Target, a bacterial Xre family transcriptional regulator: MSNHNIAFGSFIEKRRKAKQLSMRKMAKLLGITPAYLSDIEKGRRYAPDKEKLFEISRILVLSEEERDEMFDLAGQTKGEIPPDLQEYIINKDIVKIALRIANKNNASDKDWEVFIKNLMKNQ

Starting antibody Fv, with heavy and light chains each numbered sequentially: VH: QVQLQESGPGLVKPSQTLSLTCSFSGFSLTTGKVAVGWIRQPSGKGLEWLAHIQGDDFKYYNPSLKSRLTISKDTSKNQVSLKITSVTAADTAVYFCARILRNLRGPASWGQGTLVTVSS VL: DIQMTQSTSSLSASVGDRVTITCRASQSVYSLLNWYQQKPGKAVKLLIYWADDLESGVPSRFSGSGSGTDYTLTISSLQQEDFATYFCQQGRRRSLTFGQGTKLEIK

All structures and outcomes here are computed predictions, not laboratory measurements.

## Design 1: heavy Phe58Met

Heavy Phe58, in CDR-H2, has no consistent contact with the target. The predicted consequence of Phe58Met for complex formation is essentially nil, so the starting Fv remains the working design. The variant cannot be placed reliably on the target, which leaves the methionine's contacts unknown.

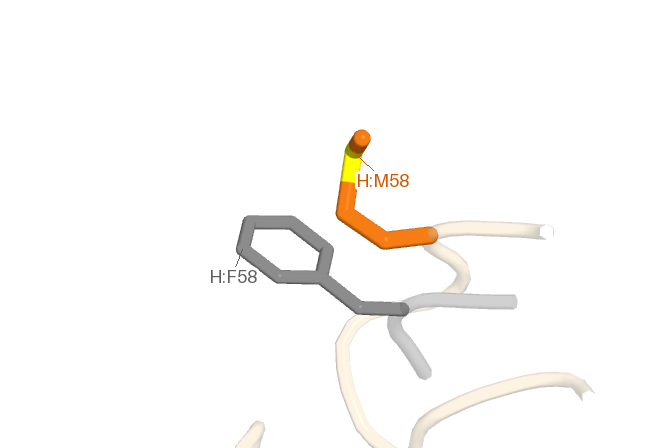
Heavy Phe58Met has no target residue near enough to draw; close-ups show the old side chain in gray, the new one in orange and target residues in blue. Only one of the repeated predictions is pictured each time, with dashes for its possible hydrogen bonds; a bond that most other predictions lack is treated as absent in the text.

## Design 2: light Asp53Asn and Arg92Tyr

Light Asp53, in CDR-L2, forms salt bridges with target Lys117 and Lys121, while light Arg92, in CDR-L3, grazes target Glu65. The expected effect of Asp53Asn and Arg92Tyr on affinity is detrimental, and neither is kept. The new contacts are uncertain. Removing a negative charge beside two lysines is a plausible cost, though the tyrosine may contribute.

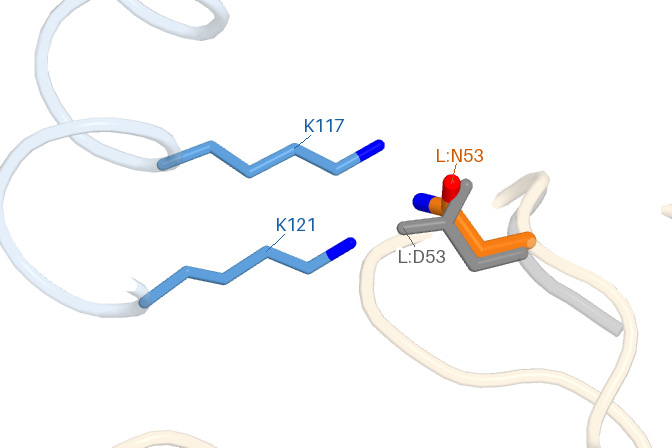
Light Asp53Asn is overlaid on the earlier design's pose, beside target Lys117 and Lys121.

## Design 3: light Tyr30Lys and Ser31His

In CDR-L1, light Tyr30 and Ser31 both rest against target Glu113, and the serine also hydrogen-bonds to it. Introduced together, Tyr30Lys and Ser31His are a predicted setback for binding and are dropped. No dependable model of the complex emerges. The pair may disturb the fit around this helical glutamate, despite offering it a positive charge.

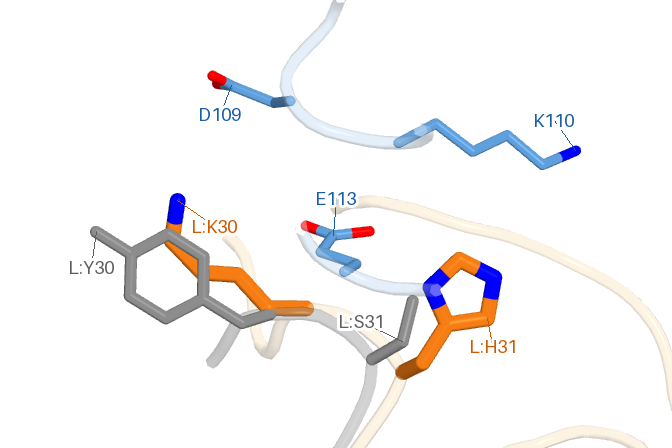
Light Tyr30Lys and Ser31His appear with target Asp109, Lys110 and Glu113.

## Design 4: light Tyr49Thr

Light Tyr49 is a framework residue that just reaches target Lys121. With Tyr49Thr, the binder is predicted to perform like the working design, which stays unchanged. The shorter threonine makes no lasting target contact, suggesting that the ring's glancing touch contributes little.

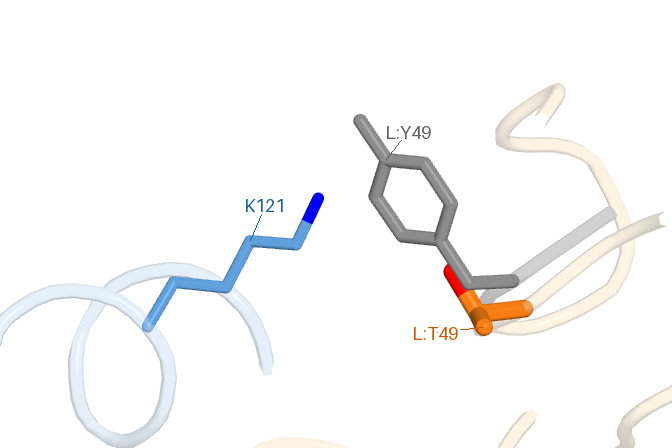
Light Tyr49Thr is shown beside target Lys121.

## Design 5: light Ser31His

This design replaces only light Ser31, the hydrogen-bond partner of target Glu113. Where Ser31His is made, computed affinity slips, so the serine stays. The histidine's contacts are unresolved, but its ring may be a poor substitute for a compact hydroxyl. This replacement is harmful alone and could account for the loss in design 3.

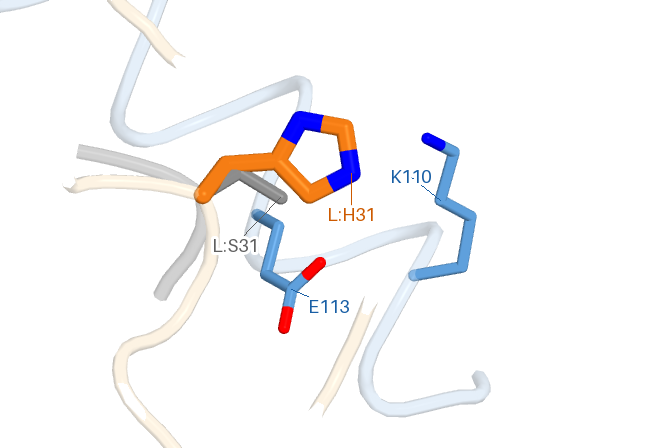
Light Ser31His is drawn with target Lys110 and Glu113.

## Design 6: light Ser31Lys and Arg94Val

Light Ser31 hydrogen-bonds to target Glu113. Light Arg94, in CDR-L3, forms a salt bridge with target Glu64, lies against target Glu65 and hydrogen-bonds to the latter through its own backbone. Ser31Lys with Arg94Val makes no appreciable difference to predicted complex formation, and neither is carried forward.

The binding geometry is uncertain. Lysine might compensate for the serine by pairing with target Glu113, the arginine might be dispensable, or opposing effects might cancel.

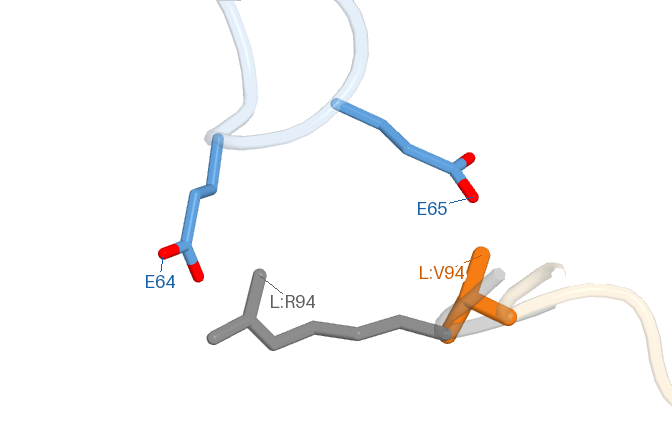
Light Arg94Val appears beside target Glu64 and Glu65.

## Design 7: light Leu32Ile and Ser95Met

Light Leu32, in CDR-L1, sits against target Met120, and light Ser95, in CDR-L3, brushes target Glu65. No real effect on affinity is expected from Leu32Ile with Ser95Met, and the working design stands. Isoleucine preserves the hydrophobic character of light position 32, but there are no trustworthy contacts to explain the result.

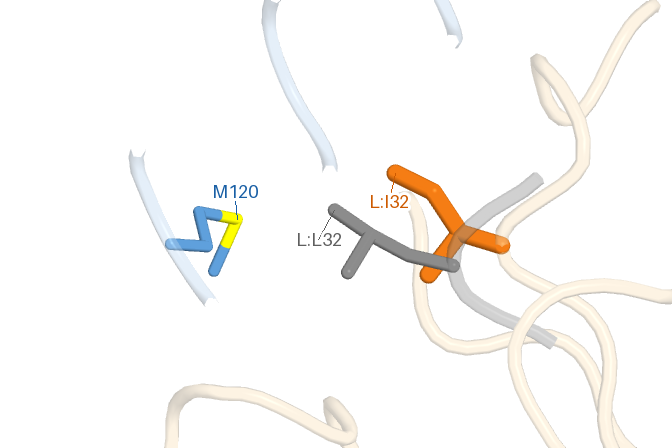
Light Leu32Ile is shown with target Met120.

## Design 8: light Leu32Met

Here light Leu32, the neighbor of target Met120, gives way to an unbranched side chain. Introduced alone, Leu32Met is a predicted improvement for binding and enters the working design.

The methionine only grazes target Ile116. Elsewhere, heavy Lys33 loses its hydrogen bond to the backbone of target Gln123, and heavy Arg105 loses contact with target Met120. These changes do not explain the gain, although a flexible side chain may help the binder settle against the helix.

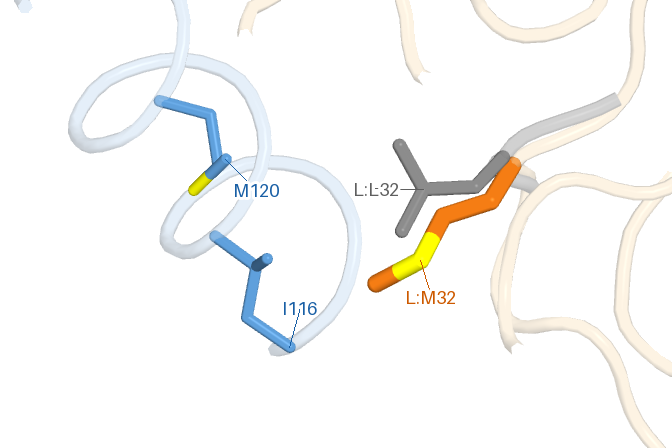
Light Leu32Met is drawn with target Ile116 and Met120.

## Design 9: light Tyr30Trp and Ser31Asn

Light Tyr30 and Ser31 both contact target Glu113, the serine with a hydrogen bond. Carrying Tyr30Trp and Ser31Asn, the binder is predicted to underperform the working design, and the pair is set aside. Its position on the target is unclear. The replacements stay aromatic and polar, respectively, but both are larger, so crowding is one possible cause.

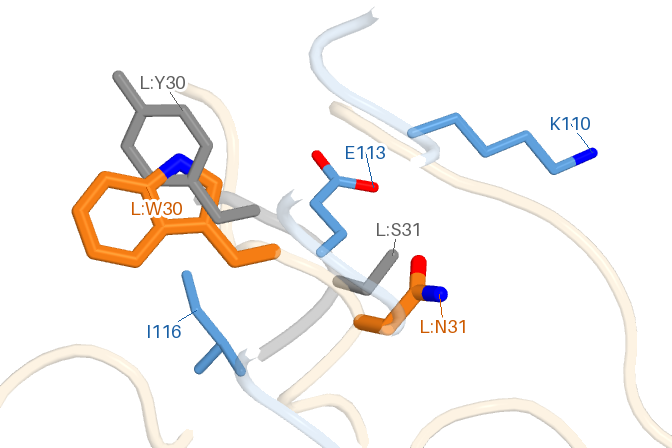
Light Tyr30Trp and Ser31Asn appear with target Lys110, Glu113 and Ile116.

## Design 10: heavy Phe58Met and light Arg94Glu

Heavy Phe58 has no stable target partner, while light Arg94 pairs with target Glu64 and meets target Glu65 through packing and a backbone hydrogen bond. Where heavy Phe58Met and light Arg94Glu are made together, modelled affinity climbs, and both join the working design.

Heavy Met58 lies against target Val61. Light Glu94 retains the contacts with target Glu65 and adds hydrogen bonds to target Ser63 and the backbone of target Glu64 and Glu65. Backbone NH groups exposed at the start of a helix suit a carboxylate, which may outweigh repulsion from these two nearby glutamates.

Heavy Arg102 and light Arg93 also gain salt bridges to target Glu64 and Glu65, respectively. Heavy Tyr60 meets target Ser63, and heavy Lys33 leaves target Gln123. Phe58Met alone is neutral in design 1, which points to the glutamate or the combination, though the background has since changed.

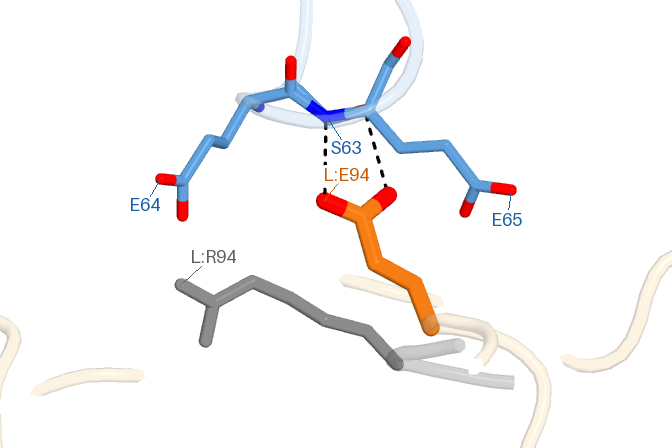
Light Arg94Glu is shown with target Ser63, Glu64 and Glu65.

## Design 11: light Tyr30Asn and Glu94His

Light Tyr30 leans on target Glu113, and light Glu94 hydrogen-bonds to target Ser63 and the adjoining backbone. The predicted consequence of Tyr30Asn with Glu94His is a large loss in complex formation, so neither is kept.

Light Asn30 still touches target Glu113. Light His94 keeps the packing and its backbone hydrogen bond with target Glu65, but the carboxylate's hydrogen bonds are gone. Light Arg93 loses its salt bridge to target Glu65, while heavy Lys33 returns to target Gln123. The broken network probably matters, though losing the tyrosine ring may too.

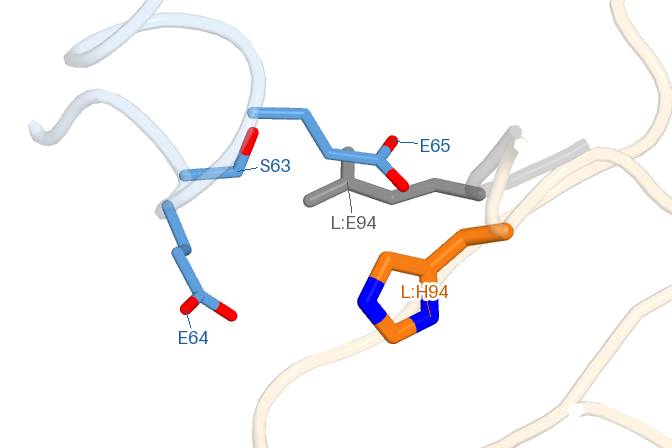
Light Glu94His appears with target Ser63, Glu64 and Glu65.

## Design 12: light Tyr30Arg and Asp53Lys

Light Tyr30 contacts target Glu113, and light Asp53 bridges target Lys117 and Lys121. The expected effect of Tyr30Arg and Asp53Lys on affinity is severely detrimental, and both are discarded. The complex cannot be modelled with confidence. A lysine facing two target lysines would likely turn attraction into repulsion, but its effect cannot be separated from the arginine's.

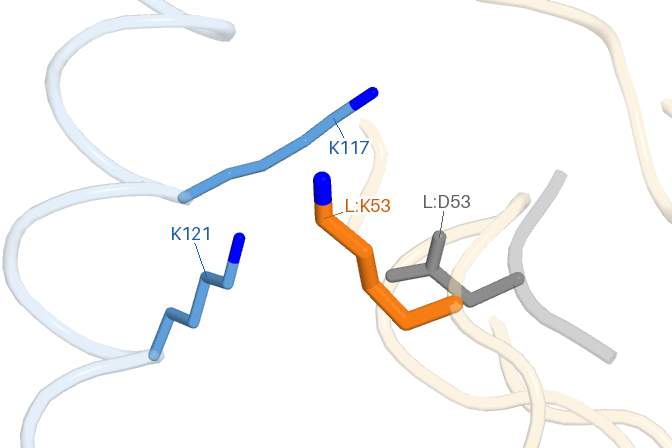
Light Asp53Lys is drawn beside target Lys117 and Lys121.

## Design 13: light Asp52Tyr and Glu94Gly

Light Asp52, in CDR-L2, forms a salt bridge with target Lys117, while light Glu94 engages target Ser63 through Glu65. Introduced together, Asp52Tyr and Glu94Gly are a computed setback for binding and are not retained.

Light Tyr52 trades the salt bridge for a hydrogen bond to target Lys110, and light Gly94 keeps only its backbone hydrogen bond to target Glu65. At target Glu64, heavy Arg102 loses its salt bridge and heavy Tyr60 gains a hydrogen bond. Heavy Lys33 regains contact with target Gln123. Losing the light Glu94 side chain is again a plausible cause, though it is not isolated.

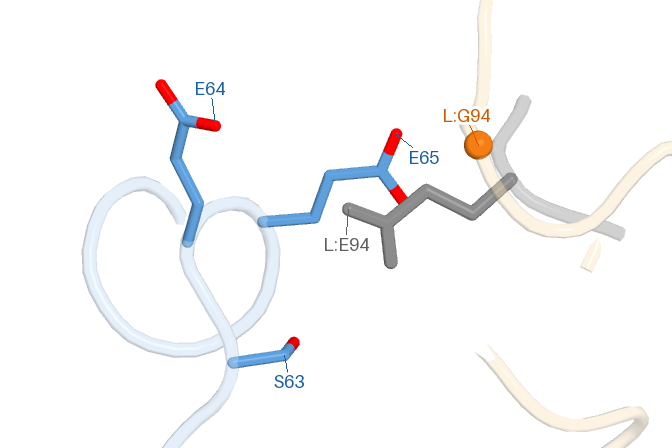
Light Glu94Gly is shown beside target Ser63, Glu64 and Glu65.

## Design 14: heavy Tyr60Ile and Arg102Lys

Heavy Tyr60, in CDR-H2, rests on target Ser63, and heavy Arg102, in CDR-H3, pairs with target Glu64. With Tyr60Ile and Arg102Lys, the binder is predicted to outperform the working design and takes its place.

Heavy Lys102 preserves the salt bridge. Heavy Ile60 only skims target Ser63, which heavy Met58 now contacts. Removing the ring may let the methionine lie more fully along the target loop, but neither replacement can be credited alone.

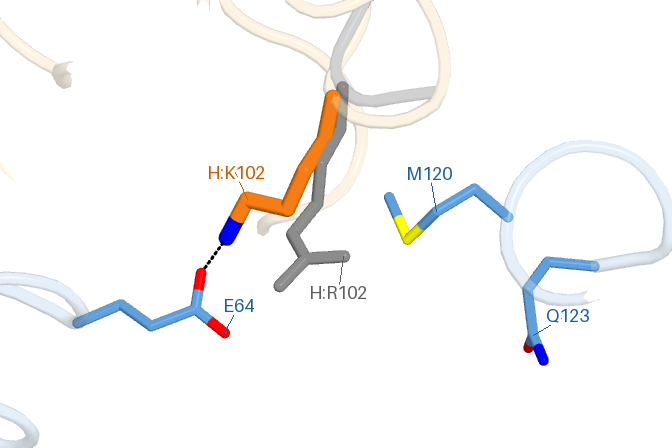
Heavy Arg102Lys appears with target Glu64, Met120 and Gln123.

## Design 15: heavy Met58Thr and light Arg93Ile

Heavy Met58 now stretches along target Val61, Leu62 and Ser63, and light Arg93, in CDR-L3, lies against target Glu65. Where Met58Thr and Arg93Ile are made, predicted affinity falls sharply, so both are dropped.

Light Ile93 still contacts target Glu65, but heavy Thr58 has no persistent partner. Light Glu94 loses its hydrogen bond to the backbone of target Glu64, along with its closeness to that residue's charge. Threonine is probably too short to reach the loop, and removing a positive charge beside an acidic patch may add to the cost.

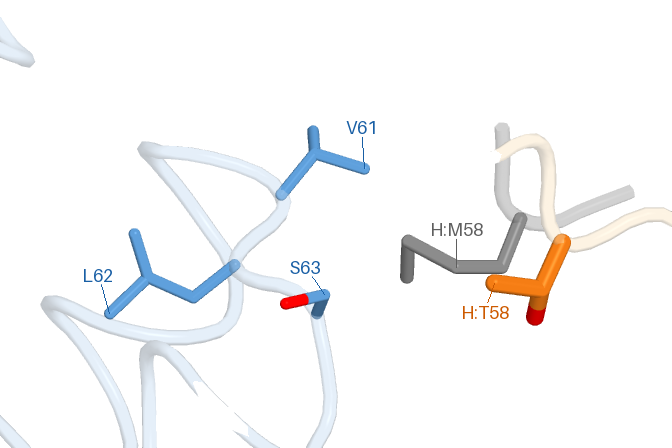
Heavy Met58Thr is drawn with target Val61, Leu62 and Ser63.

## Design 16: light Asp52Met

Light Asp52 forms a salt bridge with target Lys117. Asp52Met makes essentially no difference to computed complex formation, and the aspartate stays. The methionine lightly touches target Lys110 and Lys117, while light Trp50 gains contact with target Lys121. This salt bridge appears dispensable, perhaps because light Asp53 also pairs with target Lys117.

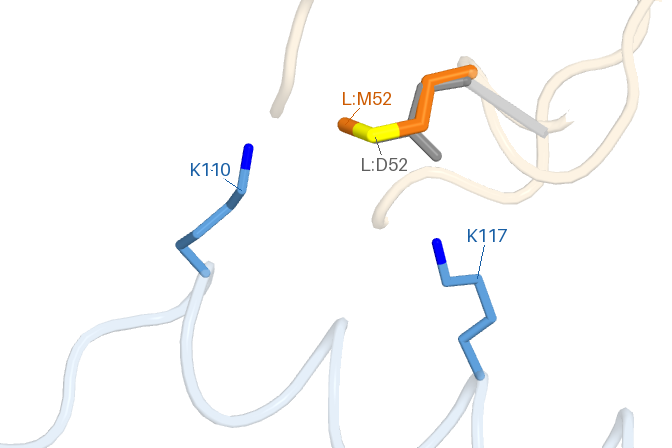
Light Asp52Met is shown with target Lys110 and Lys117.

## Design 17: light Ser31Tyr and Met32Ile

Light Ser31 hydrogen-bonds to target Glu113, and light Met32 grazes target Ile116. The expected effect of Ser31Tyr and Met32Ile on affinity is strongly detrimental, and the working design is unchanged.

Light Tyr31 spreads over target Glu113, Val114 and Lys117 without the hydrogen bond, and light Ile32 has no regular contact. Light Trp50 loses target Ile116 and gains target Lys121, while heavy Arg105 meets target Met120. The missing hydrogen bond and a shifted fit along the helix may outweigh the added packing, with either replacement potentially responsible.

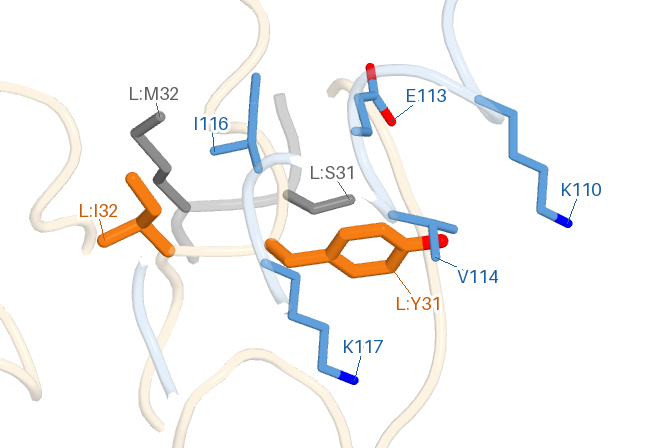
Light Ser31Tyr and Met32Ile appear with target Lys110, Glu113, Val114, Ile116 and Lys117.

## What the target wants from a binder

Design 14 is the best of the series and is predicted to bind far better than the start, with a confidently modelled interface. It carries heavy Phe58Met, Tyr60Ile and Arg102Lys, and light Leu32Met and Arg94Glu.

Its sequence: VH: QVQLQESGPGLVKPSQTLSLTCSFSGFSLTTGKVAVGWIRQPSGKGLEWLAHIQGDDMKIYNPSLKSRLTISKDTSKNQVSLKITSVTAADTAVYFCARILKNLRGPASWGQGTLVTVSS VL: DIQMTQSTSSLSASVGDRVTITCRASQSVYSMLNWYQQKPGKAVKLLIYWADDLESGVPSRFSGSGSGTDYTLTISSLQQEDFATYFCQQGRRESLTFGQGTKLEIK

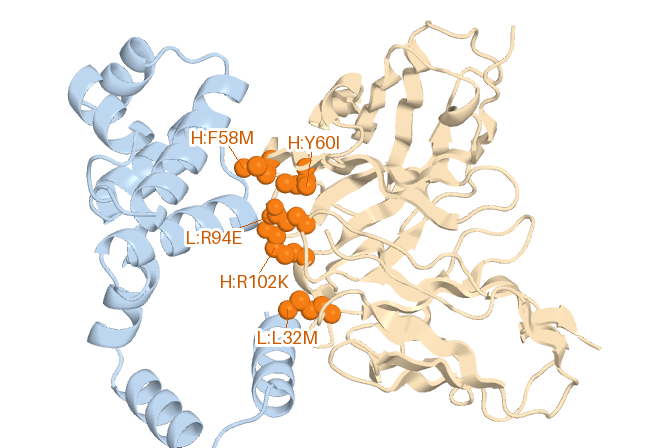
The whole final complex shows the target in pale blue, the binder in pale orange and the side chains that differ from the start as orange spheres.

The predictions favor engaging two patches. At target Val61 through Glu65, where a loop enters a helix, they favor a long, flexible methionine at heavy 58 together with a hydrogen-bond-accepting glutamate at light 94. Heavy Lys102 and light Arg93 supply positive side chains next to target Glu64 and Glu65. An acidic residue can thus suit an acidic patch when it reaches the backbone.

Along the helix from target Glu113 to Lys121, the favored arrangement has aromatic light Tyr30 and small, hydrogen-bonding light Ser31 at target Glu113. Light Trp50, never itself replaced, covers target Ile116, Lys117 and Met120, and acidic light Asp53 pairs with target Lys117 and Lys121. Methionine is preferred over leucine at light 32, while light 49 and 52 each tolerate the replacement tried.

The predictions argue against histidine at light 31. On the less direct evidence of paired replacements, they also discourage tyrosine there, replacing light Tyr30, neutralizing or reversing light Asp53, shortening heavy Met58, and giving up light Glu94 once its hydrogen bonds are in place.